Nanobody mutants against an Actinomyces toxin

The target was a type II toxin-antitoxin system RelE/ParE family toxin from Actinomyces.

Target sequence: MSAEIVYSTDALVDLDEAWDFTVETSGDPDLAFQQVDALLEAVEGTRSYPLAGSRLDVVVGTPTDSRYVVAGRLLAVYSIEEHFIRVDRIFDTRQDWVSVLVRRG

Starting nanobody: EVQLVESGGGLVQPGGSLRLSCAASGFDFEQYFMSWVRQAPGKGLEWIGRIYFRGRTSYNPSLKSLVTISRDNSKNTLYLQMNSLRAEDTATYYCARDSASGSYPGVSGADYWGQGTTVTVSS

Predicted complex (target, then binder):
Amino acid sequence: MSAEIVYSTDALVDLDEAWDFTVETSGDPDLAFQQVDALLEAVEGTRSYPLAGSRLDVVVGTPTDSRYVVAGRLLAVYSIEEHFIRVDRIFDTRQDWVSVLVRRG
Amino acid sequence: EVQLVESGGGLVQPGGSLRLSCAASGFDFEQYFMSWVRQAPGKGLEWIGRIYFRGRTSYNPSLKSLVTISRDNSKNTLYLQMNSLRAEDTATYYCARDSASGSYPGVSGADYWGQGTTVTVSS
């Protein structure tokens, strides 16, 4: 039974920022699309296998039911809800994304 | 129910321009990629391009200079601007709701299609 996937406003803004960063650092817009598409495909996989992502609580050290998936240089943090999966944030794996989540909530 | 309705097709002279629209309903439009695809008479489907959630686009390289895809999420509407049209651009043009599982490029990711609008480029 497949769940719906919903991207939060924060996640959509995060994705634009990751796109821009990849274009700026690589000079290659095709690489940016490639990396984004790989992440979005990994997120789509959670529709069928919501529990396959890694547990966020192990990494952040505080109680949460959130999980994350990684594709190349990008990762997506998601929450499993009763009837849908919500993508909360998207980060570049090279940034200190754990500190961002712990410090800000 | 998901509905996609294309409009704006018709007869246009070579060298002319045309803007197609696709009205979407029955789903949260901004949460989906959208694509334009065309089919010339007697030919297979040809992918034109994909537009992501907030307006970034990826195009078929052979059509990139001739087309512009845009979206207005507040109006649930997808657009295709075509310029410098040629006889070989004669086709039925479809909008499609793209899914994240259809990585690149082509039609394999589309889960809902419109009825199409016909563009004829002729003198």

All structures and binding outcomes here were predicted from models of the interface, and none was measured.

The first mutant put lysine in place of the binder's Arg56, in the CDR2 loop, and gave a predicted gain. Arginine had formed salt bridges with the target's Asp16 and Asp20 while resting against its Trp19 and Phe33. Lysine kept the bridge to Asp20 and lay against Asp16 and Trp19, and the binder's Tyr52 picked up a contact with the target's Val36. A slimmer positive side chain may have let the loop settle better, even at the cost of a salt bridge. This mutant became the running best.

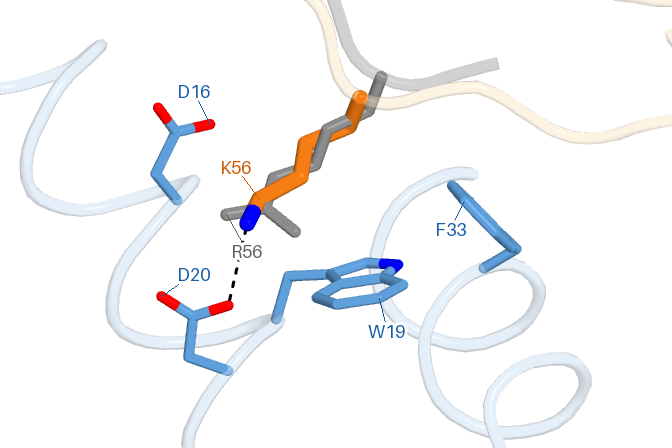
Lysine (orange) in place of the binder's Arg56 (gray), with the target's Asp16, Trp19, Asp20 and Phe33 in blue. Only one of the repeated predictions is pictured each time, with dashes for its possible hydrogen bonds; the description keeps to bonds found in a majority of the models.

Leucine in place of Phe53 and valine in place of Thr57, both in CDR2, came out far behind in the prediction. The phenylalanine ring had spanned a hydrophobic patch made of the target's Tyr7, Leu12, Leu15 and Leu40, of which leucine reached only Leu12. The binder's Gln31 also lost its packing against the target's Val6, as did Tyr52 against Asp37. Position 57 only grazed the target's Phe33 either way, so the missing ring was the likelier cause, although the mutations were not tested separately. Neither was kept.

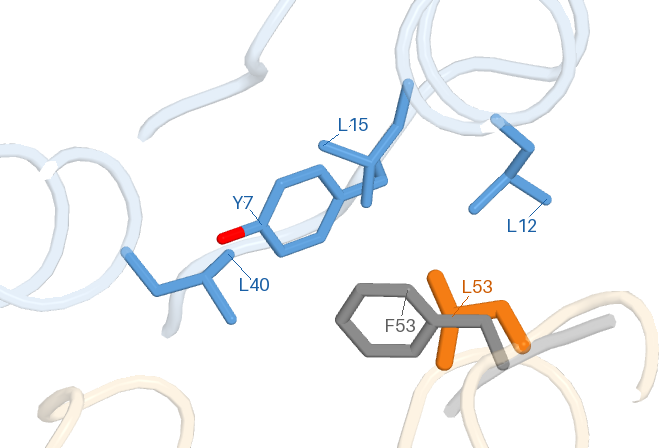
Leucine in place of the binder's Phe53, with the target's Tyr7, Leu12, Leu15 and Leu40.

Isoleucine in place of Gln31, in CDR1, was predicted to weaken binding greatly. Glutamine had lain along a target strand, touching Val6 and Tyr7 and hydrogen bonding to the backbone of Tyr7. Isoleucine's side chain cannot make that bond, which may explain the loss, but the mutant could not be placed reliably enough to read its contacts. Gln31 stayed.

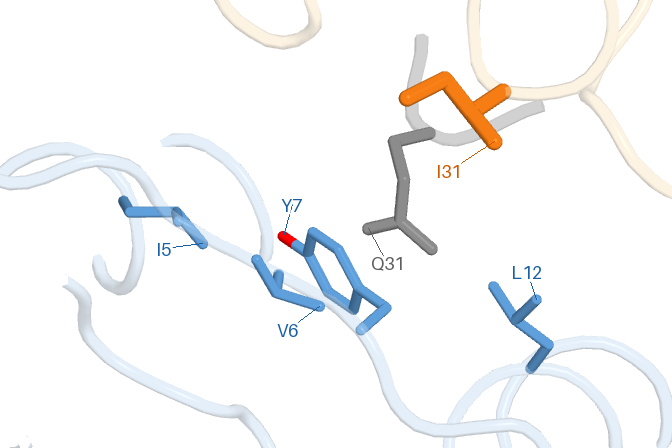
Isoleucine in place of the binder's Gln31, with the target's Ile5, Val6, Tyr7 and Leu12.

The next mutant combined alanine in place of Thr57 with proline in place of Ala100, in CDR3, and came out ahead in the prediction. Position 57 still just brushed the target's Phe33. Proline kept alanine's contact with the target's Leu40 and added one with Glu44, a helical turn further along. Elsewhere, the binder's Arg50 lost a salt bridge with the target's Asp37, and Lys56 came off Asp16. Proline may have helped by covering more surface and stiffening its loop, but the gain belonged to the pair. Both mutations joined Lys56 in the running best.

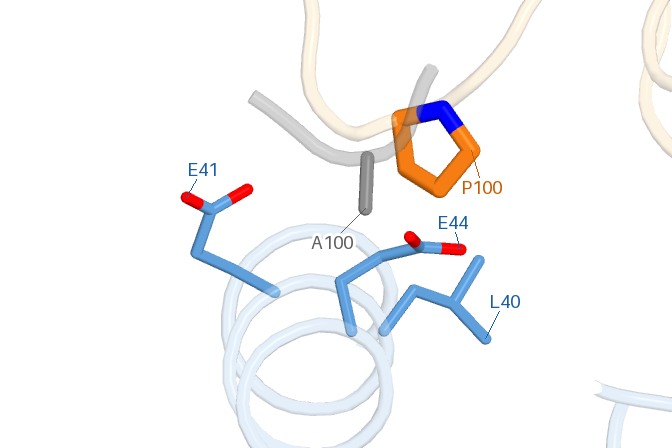
Proline in place of the binder's Ala100, with the target's Leu40, Glu41 and Glu44.

Leucine in place of Tyr52, in CDR2, brought a large predicted loss. Tyrosine had sat against Phe33, Val36 and Asp37 on a target helix and hydrogen bonded to Asp37. Leucine found hydrophobic partners in the target's Trp19, Phe33 and Val36 but had nothing to offer the aspartate. Its neighbors adjusted: the binder's Arg50 gained the target's Phe33 and a salt bridge to Asp37, while Lys56 traded Phe33 for Asp16. These additions apparently could not replace the ring and its hydroxyl, and the mutation was dropped.

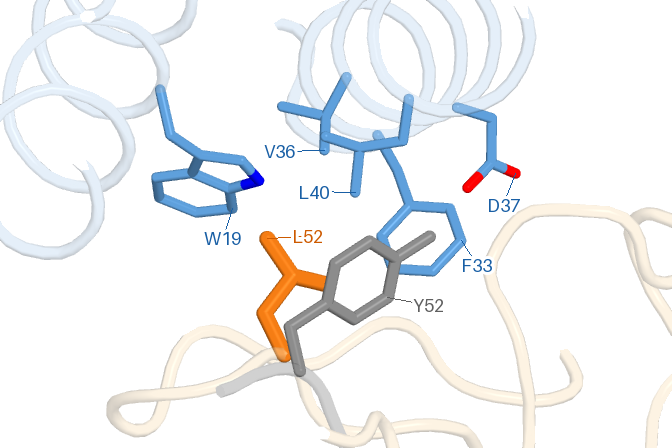
Leucine in place of the binder's Tyr52, with the target's Trp19, Phe33, Val36, Asp37 and Leu40.

With tryptophan in place of Lys56, the binder fell far behind the running best in the prediction. Lysine had rested on the target's Trp19 and Phe33 and paired its charge with Asp20. Tryptophan touched both aromatic residues and reached Leu15 and Asp16 as well, but the salt bridge was gone. A bulky neutral ring beside the target's aspartates was probably a poor trade for a positive charge, despite the wider contact. Lys56 remained.

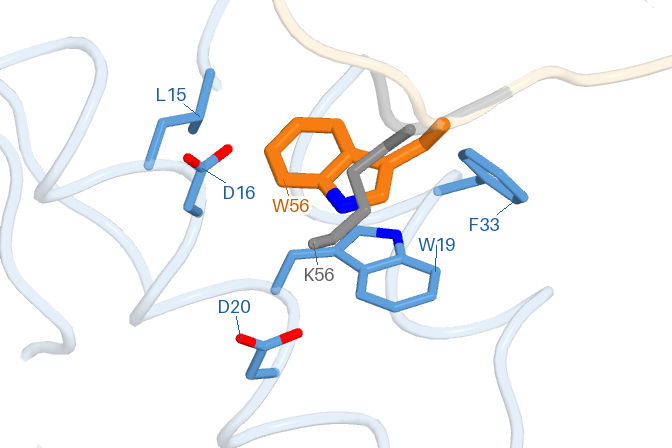
Tryptophan in place of the binder's Lys56, with the target's Leu15, Asp16, Trp19, Asp20 and Phe33.

Asparagine in place of Arg54, also in CDR2, was predicted to weaken binding sharply. Arginine had done two jobs, laying its long side chain across the target's Leu12 and Val13 and meeting Asp16 in a salt bridge. Short, neutral asparagine seemed ill suited to either, though the model gave no trustworthy placement to confirm this. The running best was unchanged.

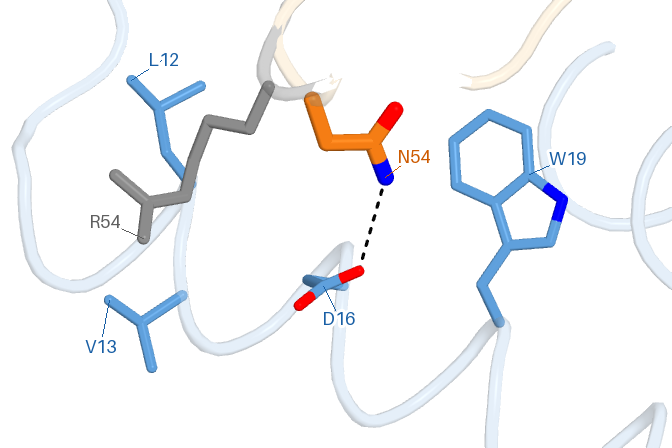
Asparagine in place of the binder's Arg54, with the target's Leu12, Val13, Asp16 and Trp19.

Tyrosines in place of both Phe53 and Arg54 produced a large predicted loss and were discarded. How this mutant sat on the target was uncertain. One mutation added a polar hydroxyl to a ring that had faced a hydrophobic patch, and the other removed the charge that had paired with the target's Asp16. Either or both could have been responsible.

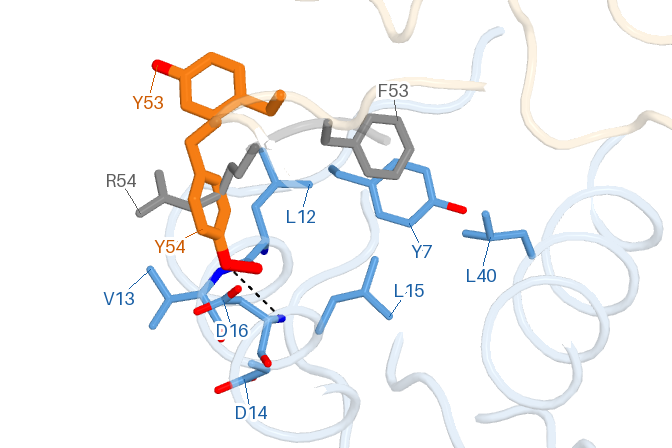
Tyrosines in place of the binder's Phe53 and Arg54, with the target's Tyr7, Leu12, Val13, Asp14, Leu15, Asp16 and Leu40.

Glycine in place of Arg54 came out far behind in the prediction. Without a side chain, the position made only glancing contact with the target's Asp16 and none with Leu12 or Val13. The binder's Lys56 took up a salt bridge with Asp16, while Phe53 slipped off the target's Leu40. Giving Asp16 another partner was not enough, which suggested that arginine's packing mattered along with its charge. Arg54 was retained.

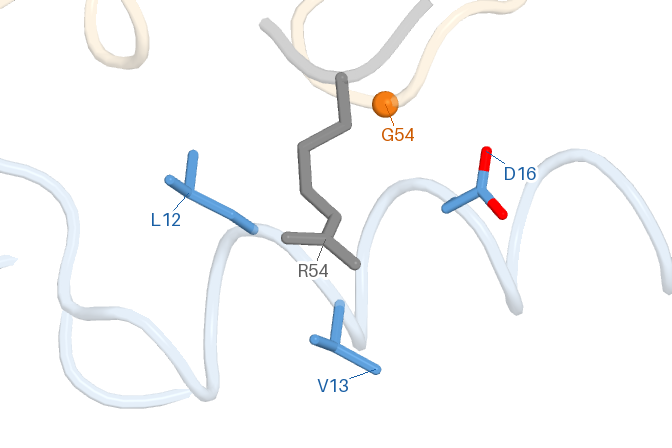
Glycine in place of the binder's Arg54, with the target's Leu12, Val13 and Asp16.

Isoleucine in place of Gln31 was then tried on the running best that carried Ala57 and Pro100, and it gave a large predicted loss. The binder shifted, and isoleucine held no stable contact with the target. The binder's Phe53 lost the target's Tyr7 and Tyr52 lost its packing against Asp37, although Arg50 gained a salt bridge there. Glutamine's hydrogen bond to the strand may therefore have helped hold the whole nanobody in position. The mutation was again left out.

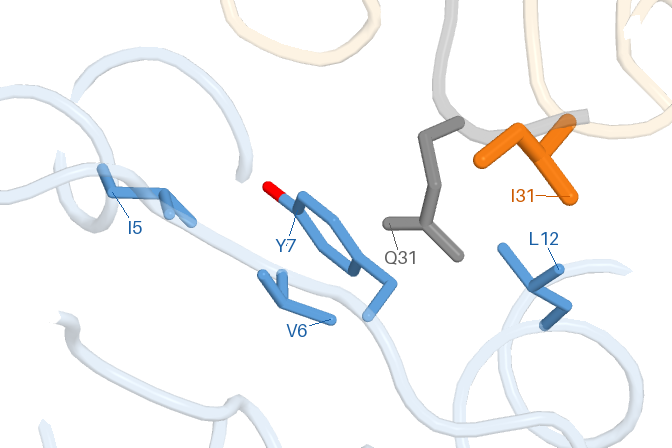
Isoleucine in place of Gln31 in the binder carrying Ala57 and Pro100, with the target's Ile5, Val6, Tyr7 and Leu12.

A mutant with phenylalanine in place of Tyr52 and glycine in place of Phe53 was predicted to bind much more weakly. It lacked both the hydroxyl that had bonded to the target's Asp37 and the ring that had covered the patch around Leu12 and Leu15. No dependable arrangement of the complex emerged, and the loss could not be divided between the two mutations. Neither was carried forward.

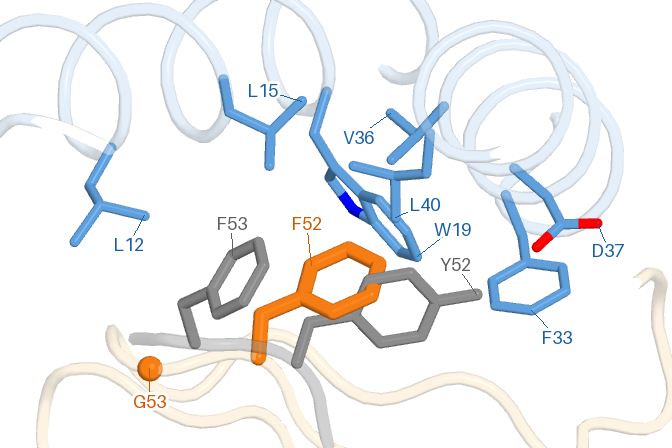
Phenylalanine in place of the binder's Tyr52 and glycine in place of Phe53, with the target's Leu12, Leu15, Trp19, Phe33, Val36, Asp37 and Leu40.

Glutamine in place of Ser58, in CDR2, was predicted to strengthen binding. Both side chains lay against the target's Phe33 and no new partner appeared, so the contacts did not explain the gain. The longer glutamine may simply have covered more of that ring. Gln58 entered the running best.

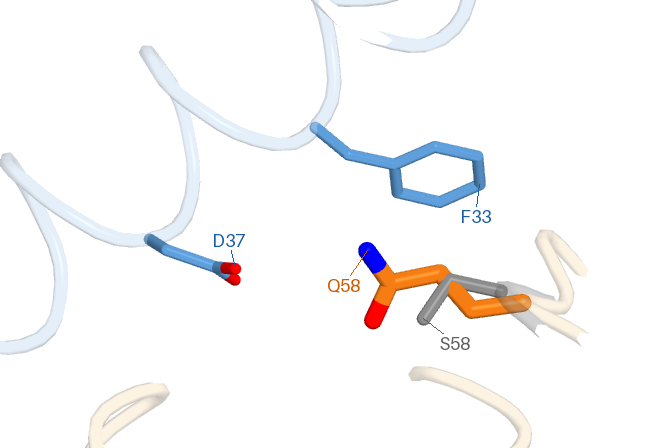
Glutamine in place of the binder's Ser58, with the target's Phe33 and Asp37.

Tryptophan in place of Tyr52 led to a large predicted loss. The bigger ring kept the target's Phe33 and Val36 and added Trp19, but gave up both the packing and the hydrogen bond with Asp37. The binder's Lys56 also lost touch with the target's Phe33. As with leucine, hydrophobic contact seemed a poor substitute for the polar bond, and tyrosine stayed.

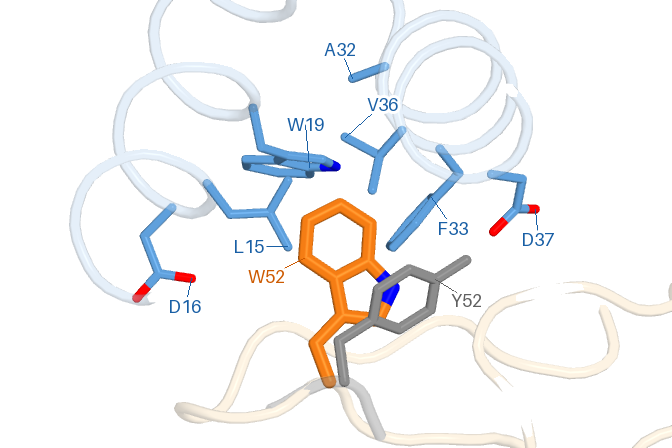
Tryptophan in place of the binder's Tyr52, with target residues including Trp19, Phe33, Val36 and Asp37.

Tyrosine in place of Gln31, together with serine in place of Arg54, came out far behind in the prediction. The binder moved, leaving the new tyrosine skimming the target's Thr9 and Leu12 with no bond to the strand. Serine hydrogen bonded to Asp16 but lacked arginine's charge and reach. The binder's Gln58 gained a hydrogen bond to the target's Asp37, and Pro100 met Tyr7 and Leu12. In exchange, the binder's own Phe33 left the target's Leu40, and Tyr52 lost Val36 and its bond to Asp37. Removing two anchors at once probably let the nanobody slide into a poorer fit, and the pair was set aside.

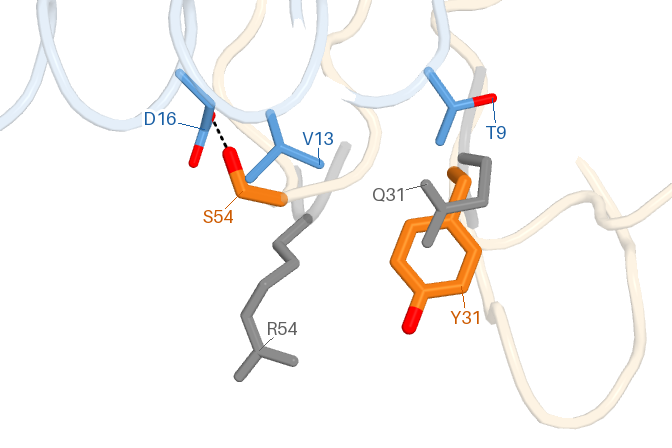
Tyrosine in place of the binder's Gln31 and serine in place of Arg54, with the old binder laid onto the new pose beside the target's Thr9, Val13 and Asp16.

Threonine in place of Tyr52 was predicted to weaken binding greatly. Of tyrosine's partners, it touched only the target's Phe33, a contact that the binder's Arg50 gained and Lys56 lost. Threonine has a hydroxyl too, but apparently on too short a side chain to reach Asp37. The running best stood.

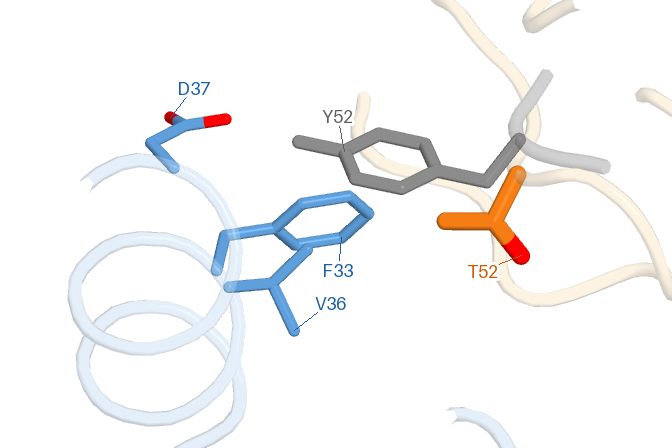
Threonine in place of the binder's Tyr52, with the target's Phe33, Val36 and Asp37.

Lysine in place of Arg50 and phenylalanine in place of Tyr52 together gave a large predicted loss. In the running best, both CDR2 residues had engaged the target's Asp37, arginine by a salt bridge and tyrosine by a hydrogen bond. Lysine instead rested on the target's Phe33, and phenylalanine on Trp19, Phe33 and Val36. The binder's Lys56 also moved from the target's Phe33 to Asp16, and Ser101 lost its contact with Glu44. Two conservative mutations had thus stripped Asp37 of both partners, a plausible cause, though neither could be blamed alone. Both were dropped.

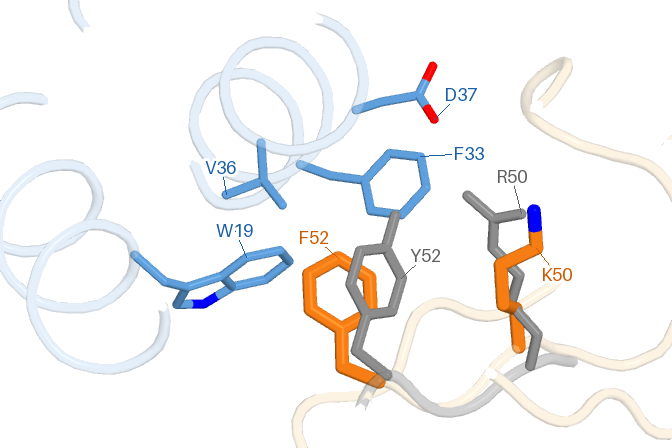
Lysine in place of the binder's Arg50 and phenylalanine in place of Tyr52, with the target's Trp19, Phe33, Val36 and Asp37.

The best design overall carried lysine in place of Arg56, alanine in place of Thr57, glutamine in place of Ser58 and proline in place of Ala100. It came out far ahead of the starting nanobody in the prediction, and its interface was modeled with confidence.

Final nanobody: EVQLVESGGGLVQPGGSLRLSCAASGFDFEQYFMSWVRQAPGKGLEWIGRIYFRGKAQYNPSLKSLVTISRDNSKNTLYLQMNSLRAEDTATYYCARDSPSGSYPGVSGADYWGQGTTVTVSS

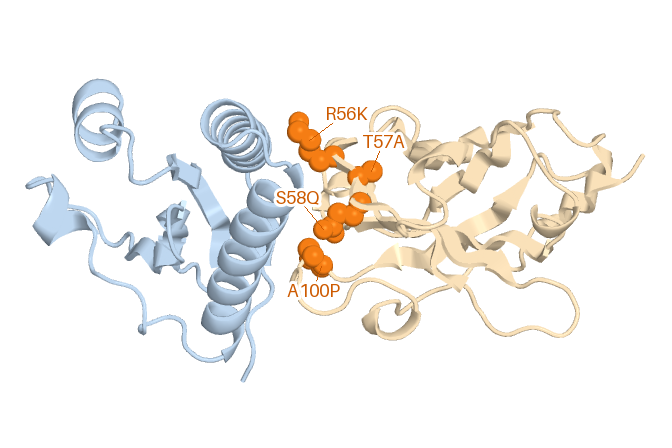
The final complex, with the target in pale blue, the binder in pale orange and the side chains that differ from the start as orange spheres.

Against this target, the predictions favored an interface carried by CDR2 and steadied by CDR1. On the binder, that meant glutamine at 31 to bond with the backbone of the target's Tyr7, tyrosine at 52 to pack against the helix and reach Asp37, and arginine at 54 to cover Leu12 and Val13 while pairing with Asp16. Phenylalanine at 53, over the hydrophobic patch, and arginine at 50, beside Asp37, also appeared important, though each was changed only in double mutants. Position 56 did best with a positive charge for the target's Asp20, and lysine ranked above arginine. Around that core, the predictions preferred glutamine at 58, and proline at 100 together with alanine at 57.

The predictions went against short or neutral side chains at 54, isoleucine at 31, and replacements at 52 or 56 that found new hydrophobic contacts while giving up a bond to an aspartate. They favored side chains that did both jobs, packing against the target's nonpolar surface while placing a charge or hydrogen bond on the polar group beside it.